Engineer: The target is a heavy-metal-associated domain-containing protein from Negativicutes, possibly just one domain of it: MSFIGNFQIPTNTLDLFIRSVDISSYLPGRVRLYSNNLIGNADLEAQIQSQLGSFAEIDSVQTNVTSGSILILYTPERLRQNADLRKVEEYIMTHARRK

The starting binder is a nanobody: QWQLVESGGGLVQAGGSLRLSCTASGFTISTFDMGWYRQTAGNEREWVAFIDYGGIPVYADSVEGRFTISRDNAKNTVYLQMNSLKPEDTAVYYCAAEKESPSSRKNTEYWGQGTPVTVSS

Predicted starting complex, target first:
Amino acid sequence: MSFIGNFQIPTNTLDLFIRSVDISSYLPGRVRLYSNNLIGNADLEAQIQSQLGSFAEIDSVQTNVTSGSILILYTPERLRQNADLRKVEEYIMTHARRK
Amino acid sequence: QWQLVESGGGLVQAGGSLRLSCTASGFTISTFDMGWYRQTAGNEREWVAFIDYGGIPVYADSVEGRFTISRDNAKNTVYLQMNSLKPEDTAVYYCAAEKESPSSRKNTEYWGQGTPVTVSS
Repeated sequence: MSFIGNFQIPTNTLDLFIRSVDISSYLPGRVRLYSNNLIGNADLEAQIQSQLGSFAEIDSVQTNVTSGSILILYTPERLRQNADLRKVEEYIMTHARRK
Repeated sequence: QWQLVESGGGLVQAGGSLRLSCTASGFTISTFDMGWYRQTAGNEREWVAFIDYGGIPVYADSVEGRFTISRDNAKNTVYLQMNSLKPEDTAVYYCAAEKESPSSRKNTEYWGQGTPVTVSS
């Protein structure tokens, strides 16, 4: 499975990443994810910060290697102008835990 | 038991200012991340401003430079100073408190009832 857009190189990677995490909560502009792989893993933390932080459409990425938490803050109308990020947001919206 | 109570909303002319307050009872905000969100009729609630338990703020692009979030842990209160208000800022504003629970992987999340803000042109 590979989809190539302005994300050509990372779009498949971003899709695989989002499918590998637990999507704990979603509101427009705020997403919290959990990753078991992040727990105790400073190398993965740095990688996540670098890759997600490379998107100008993301306002903040906050990670916690104790809990495995990833908090992403963004401006919805700005993020949604990037078609690849909009698709990821749509996936998050439909797969987020509601409770 | 626990509550978040917003106040300070109302009617204001474009270009004006309002200061929202959110006071917690039944818990202390000192270890919580705090945020402001807003919702217009027929639309989804959206994030406006966030301040972590250490006091570091982040803003949505649409309000940066005009709004300021702050916290006063001694008063158990978080604030949103809204300057240079526009009709587009008209919404019900909600305060939220969030704290991670590492052992359960479920966040504690508390919401206020909302305070309406109307900005007339």

With both chains numbered sequentially, how does it sit?

Analyst: Every structure and binding effect here is computed, not measured. The binder's framework W47 makes a backbone hydrogen bond to target P28, while F50 and V58 in CDR2 rest against target L73. In CDR3, E98, E100 and E109 form salt bridges to the target's arginine pair, R30 and R32.

Engineer: What do F50M, E100R and K106L do together?

Analyst: They are predicted to be highly deleterious, leaving no reliable pose. Binder F50 covers target Q62, L71 and L73, and binder E100 pairs with target R32. An arginine there may repel R32, though the three swaps aren't separated.

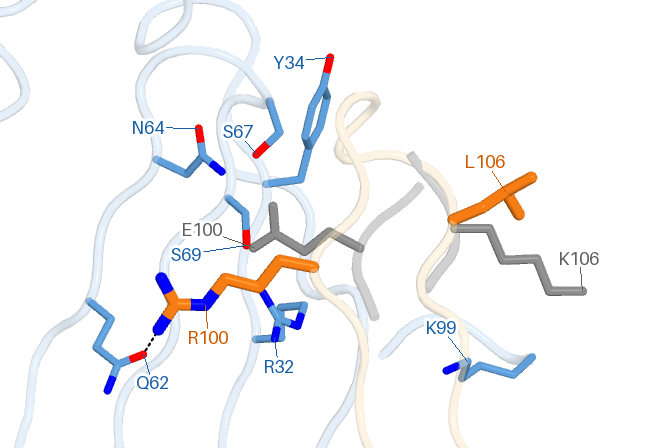
E100R and K106L near target R32, Y34 and K99, with old side chains gray, new ones orange and target residues blue. Here and below, any dashes link polar atoms that lie close in one sampled model; the text follows the consensus of the predictions, so the two can differ.

Engineer: And K106G alone?

Analyst: It is predicted to be neutral. This CDR3 lysine has no steady contact and glycine only grazes target S24, so the side chain seems dispensable. The starting design remains the parent, meaning the best so far.

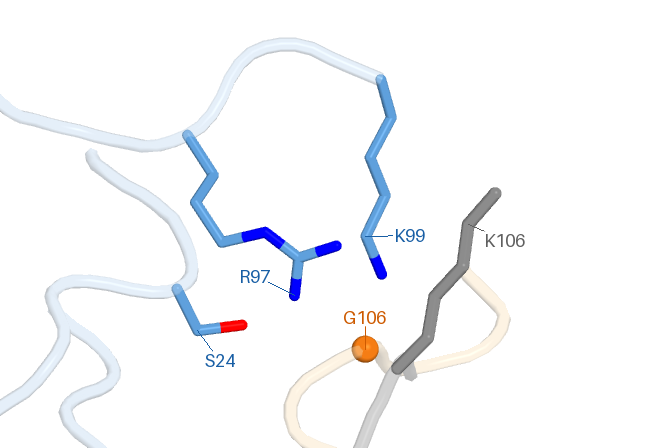
K106G with target S24, R97 and K99.

Engineer: What about E109R?

Analyst: It is computed to be strongly unfavorable, with no dependable pose. The swap removes a salt bridge to target R30 and probably sets two positive charges against each other.

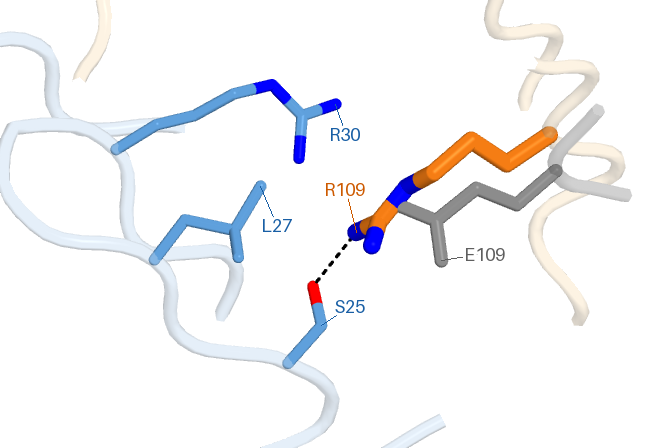
E109R with target S25, L27 and R30.

Engineer: How do S101D, N107E and T108I fare in CDR3?

Analyst: They are predicted to be beneficial, and this becomes the parent. Binder N107 hydrogen-bonds to target Y34; glutamate instead bonds to target S25 and bridges to both R30 and R32. That charge pairing is the likeliest explanation, since the other two positions make no steady contact, but it isn't isolated.

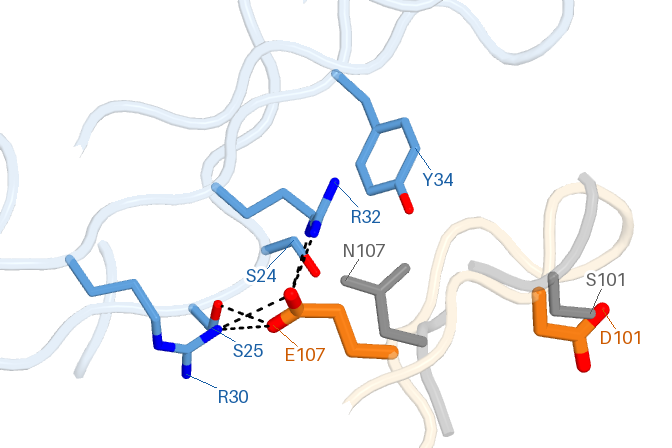
N107E and S101D with target S25, R30 and R32.

Engineer: What follows from F50I, E100Y and E109W?

Analyst: The variant is expected to be a weaker binder, so the parent stays. The new aromatics lie against target R32 and R30 but cannot replace the glutamates' salt bridges. The smaller isoleucine reaches only target L73, and binder W47 loses its backbone bond to target P28.

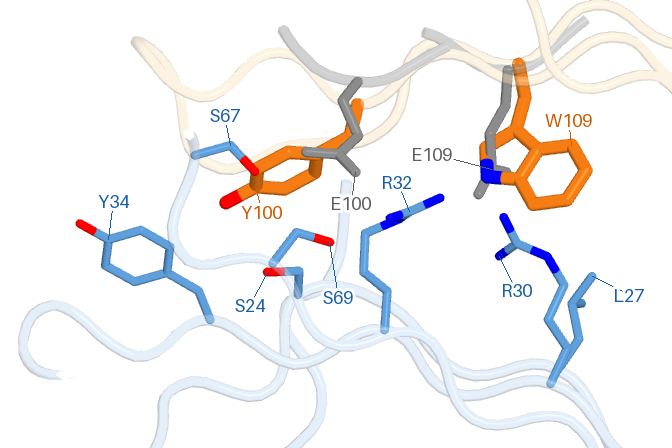
E100Y and E109W with target L27, R30 and R32.

Engineer: And I29L, in CDR1?

Analyst: It is predicted to be harmless, but isn't kept. Neither side chain touches the target consistently.

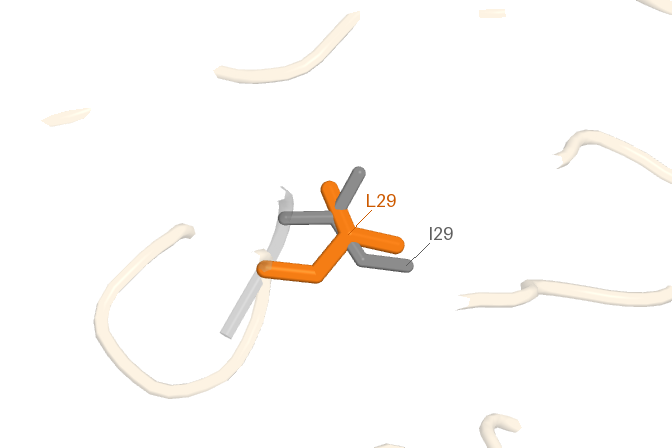
I29L, with no target residue close enough to draw.

Engineer: What about a round with E98D, E100D and P102K?

Analyst: It is computed to be unfavorable. Both aspartates still pair with the target's arginines, and the lysine touches target T66 and S67, but binder R105 loses its salt bridge to target D22. Shorter acids may tug the loop out of place, though the contacts don't establish that.

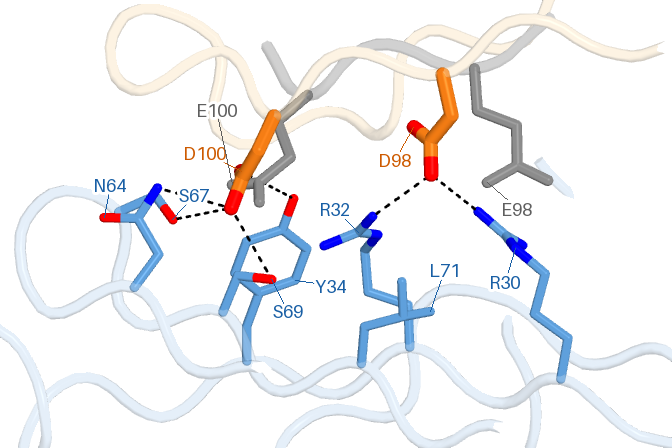
E100D and E98D with target R30, R32 and Y34.

Engineer: How about T31S, I56D and P102A?

Analyst: They are predicted to be helpful, and all three enter the parent. Binder positions 31 and 56, in CDR1 and CDR2, have no steady contact, and alanine touches target S67 more lightly than proline does. Framework E46 gains contact with target P76, but nothing clearly explains the improvement.

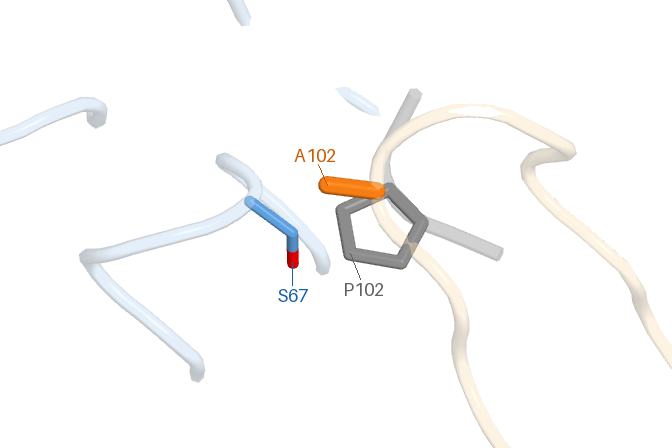
P102A with target S67.

Engineer: What do S31T, A102S and E107I do?

Analyst: That design is less likely to bind, by the model. Isoleucine still leans on target R32 but gives up both salt bridges and the hydrogen bond to target S25. The new serine meets target T66 and binder E109 pairs with target R30, apparently without making up the loss.

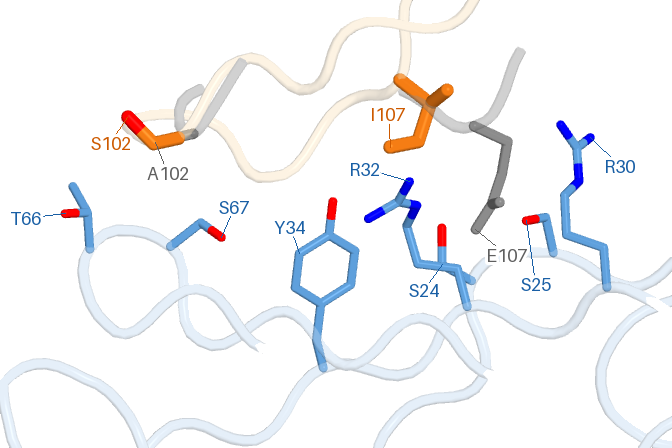
E107I and A102S with target R30, R32 and T66.

Engineer: And F50E, E107K and I108F?

Analyst: They are predicted to be very harmful, and no trustworthy pose emerges. Judging from the parent, lysine would face the target's arginines, while glutamate would put a charge against target L71 and L73. Either could be costly.

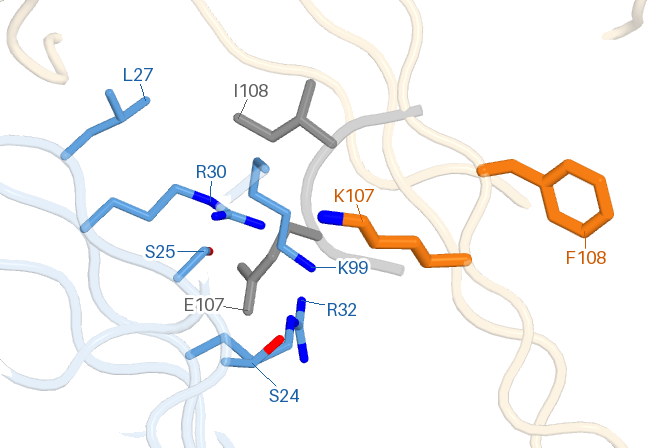
E107K and I108F, laid onto the parent's pose, with target S25, R30 and R32.

Engineer: What happens with R105K, E107Y and I108L?

Analyst: The result is expected to be a much weaker binder. Lysine keeps the contacts with target Y34 and N36 but not the salt bridge to D22. Tyrosine rests on target R32 with no charge to offer either arginine. Losing both sets of charge pairs plausibly explains the drop.

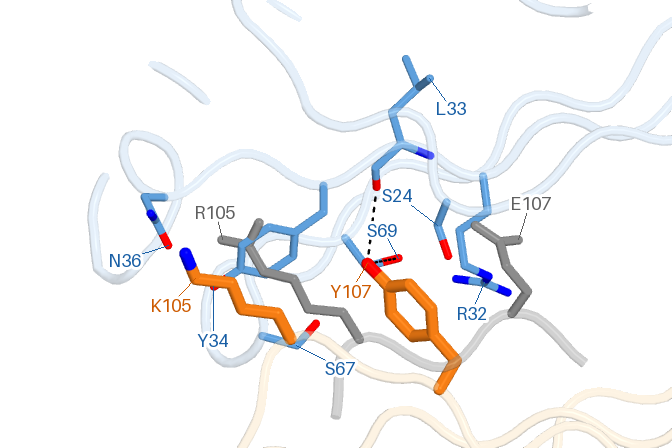
E107Y and R105K, with the parent laid onto the new pose, near target R32, Y34 and N36.

Engineer: How do D33T, E100D and A102P compare with the parent?

Analyst: They are computed to be strongly unfavorable. Binder position 33 has no steady contact, the new aspartate keeps the bridge to target R32, and proline meets target Y34. Farther off, binder E46 loses its contact with target P28, and binder W47 its backbone bond there, suggesting that the nanobody sits differently.

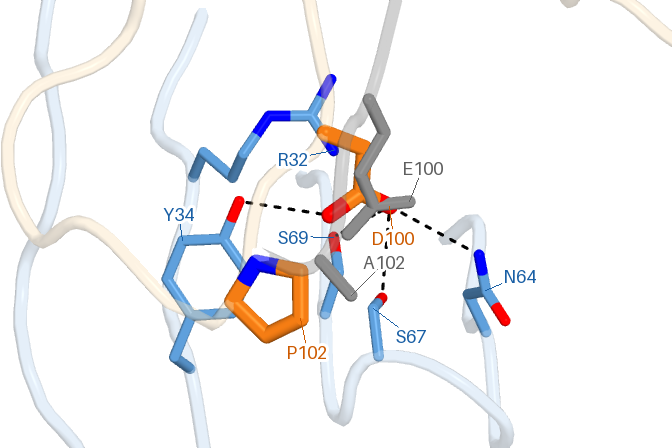
E100D and A102P with target R32, Y34 and S67.

Engineer: And Y59F, in CDR2?

Analyst: It is predicted to be neutral, and the parent stays. Either ring merely brushes target D59, so the hydroxyl seems to add little.

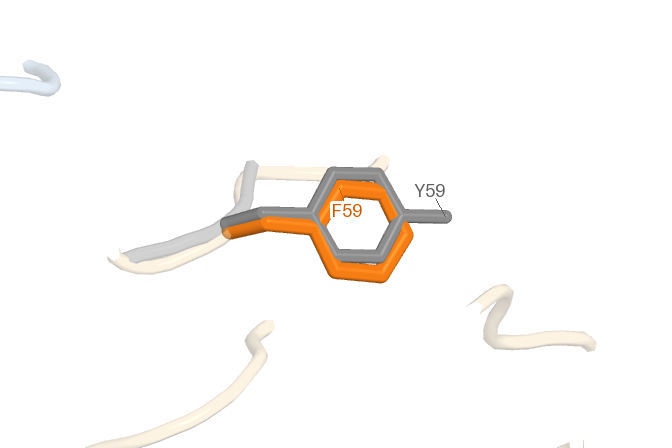
Y59F, with no target residue near enough to show.

Engineer: What about F50I, V58K and E100D?

Analyst: They are predicted to be severely deleterious. Isoleucine loses the ring's contacts with target Q62 and L71, and lysine loses valine's contact with target D59. Aspartate retains target R32, but binder W47 again loses its bond to target P28. Poorer packing may contribute, although E100D recurs in losing rounds and is never tested alone.

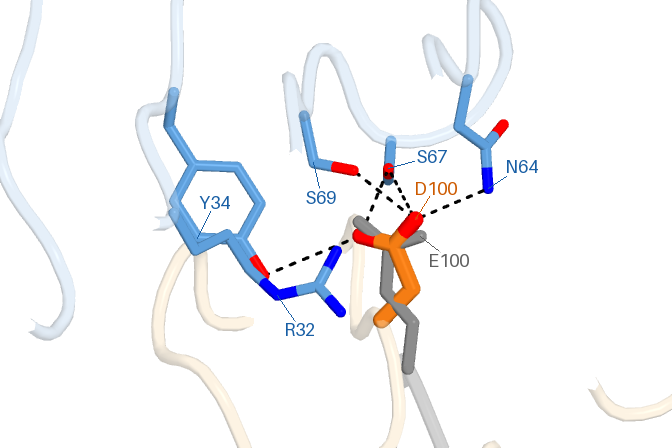
E100D with target R32, Y34, N64 and S67.

Engineer: What does S104G do in CDR3?

Analyst: It is computed to be strongly favorable, and becomes the parent. Serine has no steady contact and glycine only skims target S67, but binder K106 gains backbone hydrogen bonds to target R32 and Y34. Glycine allows backbone angles that other residues resist, which probably lets the loop settle along that strand. This seems to outweigh the lost hydrogen bonds from binder E100 and R105 to target S67 and N36.

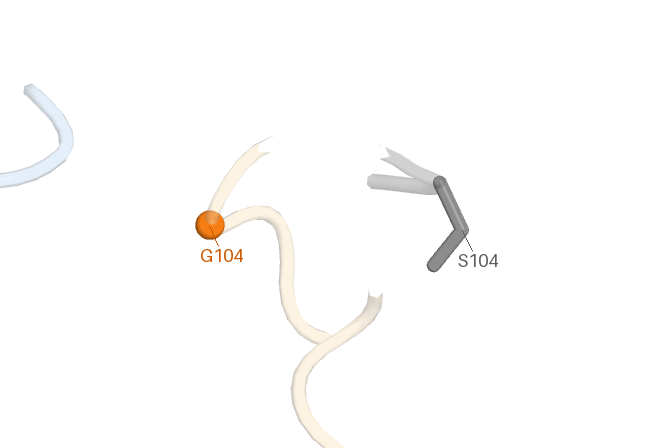
S104G, with the previous binder laid onto the new pose and no target residue close enough to draw.

Engineer: And F50Y?

Analyst: It is predicted to be harmless, though it isn't carried forward. Tyrosine loses target Q62 but still covers L71 and L73, suggesting that either aromatic ring suits these leucines.

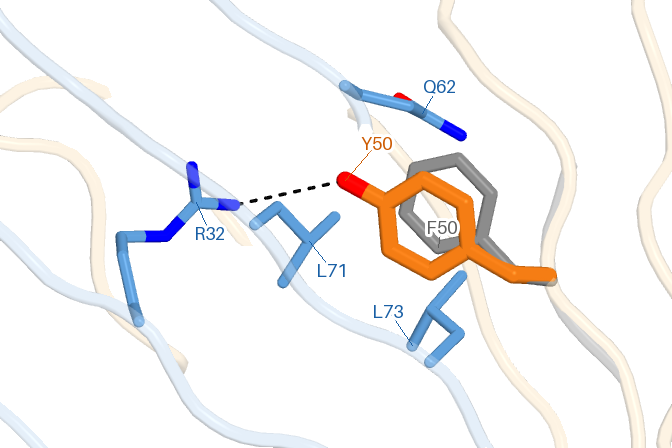
F50Y with target Q62, L71 and L73.

Engineer: What about F50K, V58R and I108D?

Analyst: That design is far less likely to bind, by the model, and has no convincing pose. In the parent, binder F50 and V58 cover target L73, while binder I108 lies against target R30. Making all three charged probably disrupts that packing.

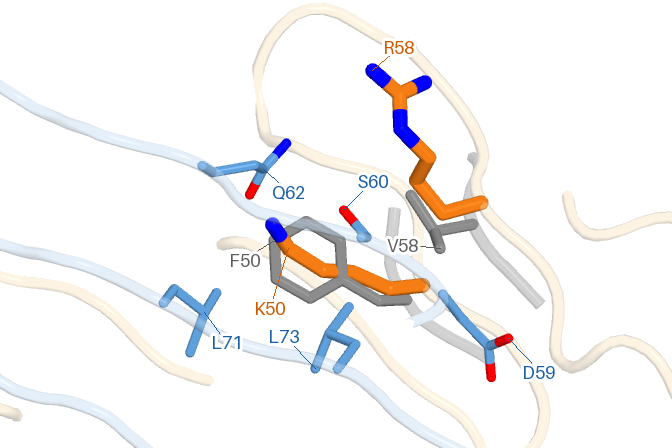
F50K and V58R with target S60, L71 and L73.

Engineer: Which design is best overall?

Analyst: The parent carrying T31S, I56D, S101D, P102A, S104G, N107E and T108I. It is expected to be a much stronger binder than the start, with a confidently modelled interface: QWQLVESGGGLVQAGGSLRLSCTASGFTISSFDMGWYRQTAGNEREWVAFIDYGGDPVYADSVEGRFTISRDNAKNTVYLQMNSLKPEDTAVYYCAAEKEDASGRKEIEYWGQGTPVTVSS

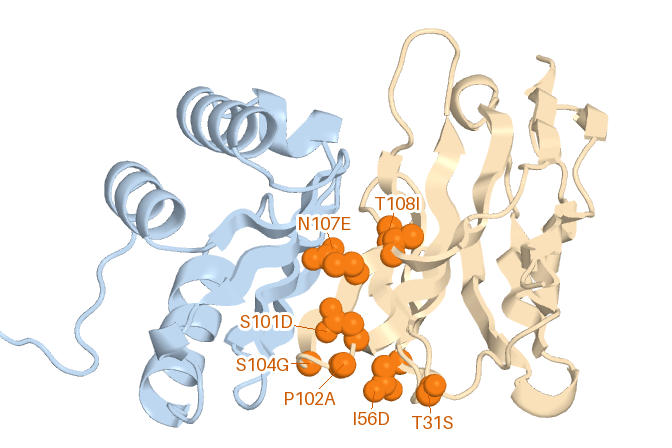
The final complex, with the target pale blue, the binder pale orange and side chains that differ from the start as orange spheres.

Engineer: So what does this target want from a binder?

Analyst: The predictions favor acids facing target R30 and R32, supplied in the best design by glutamates at binder 98 and 107, along with binder R105 pairing with target D22. They favor phenylalanine or tyrosine at binder 50 over the target's leucines, with nonpolar V58 alongside. Glycine at binder 104 is the one isolated gain, apparently helping the CDR3 backbone bond to the target strand. The favored designs also keep framework W47 bonded to target P28.

They disfavor arginine at binder 109. Other things to avoid, though seen only in combined swaps, are positive or hydrophobic residues at binder 100 and 107, shortening E100 to aspartate, and charged or nonaromatic residues at binder 50.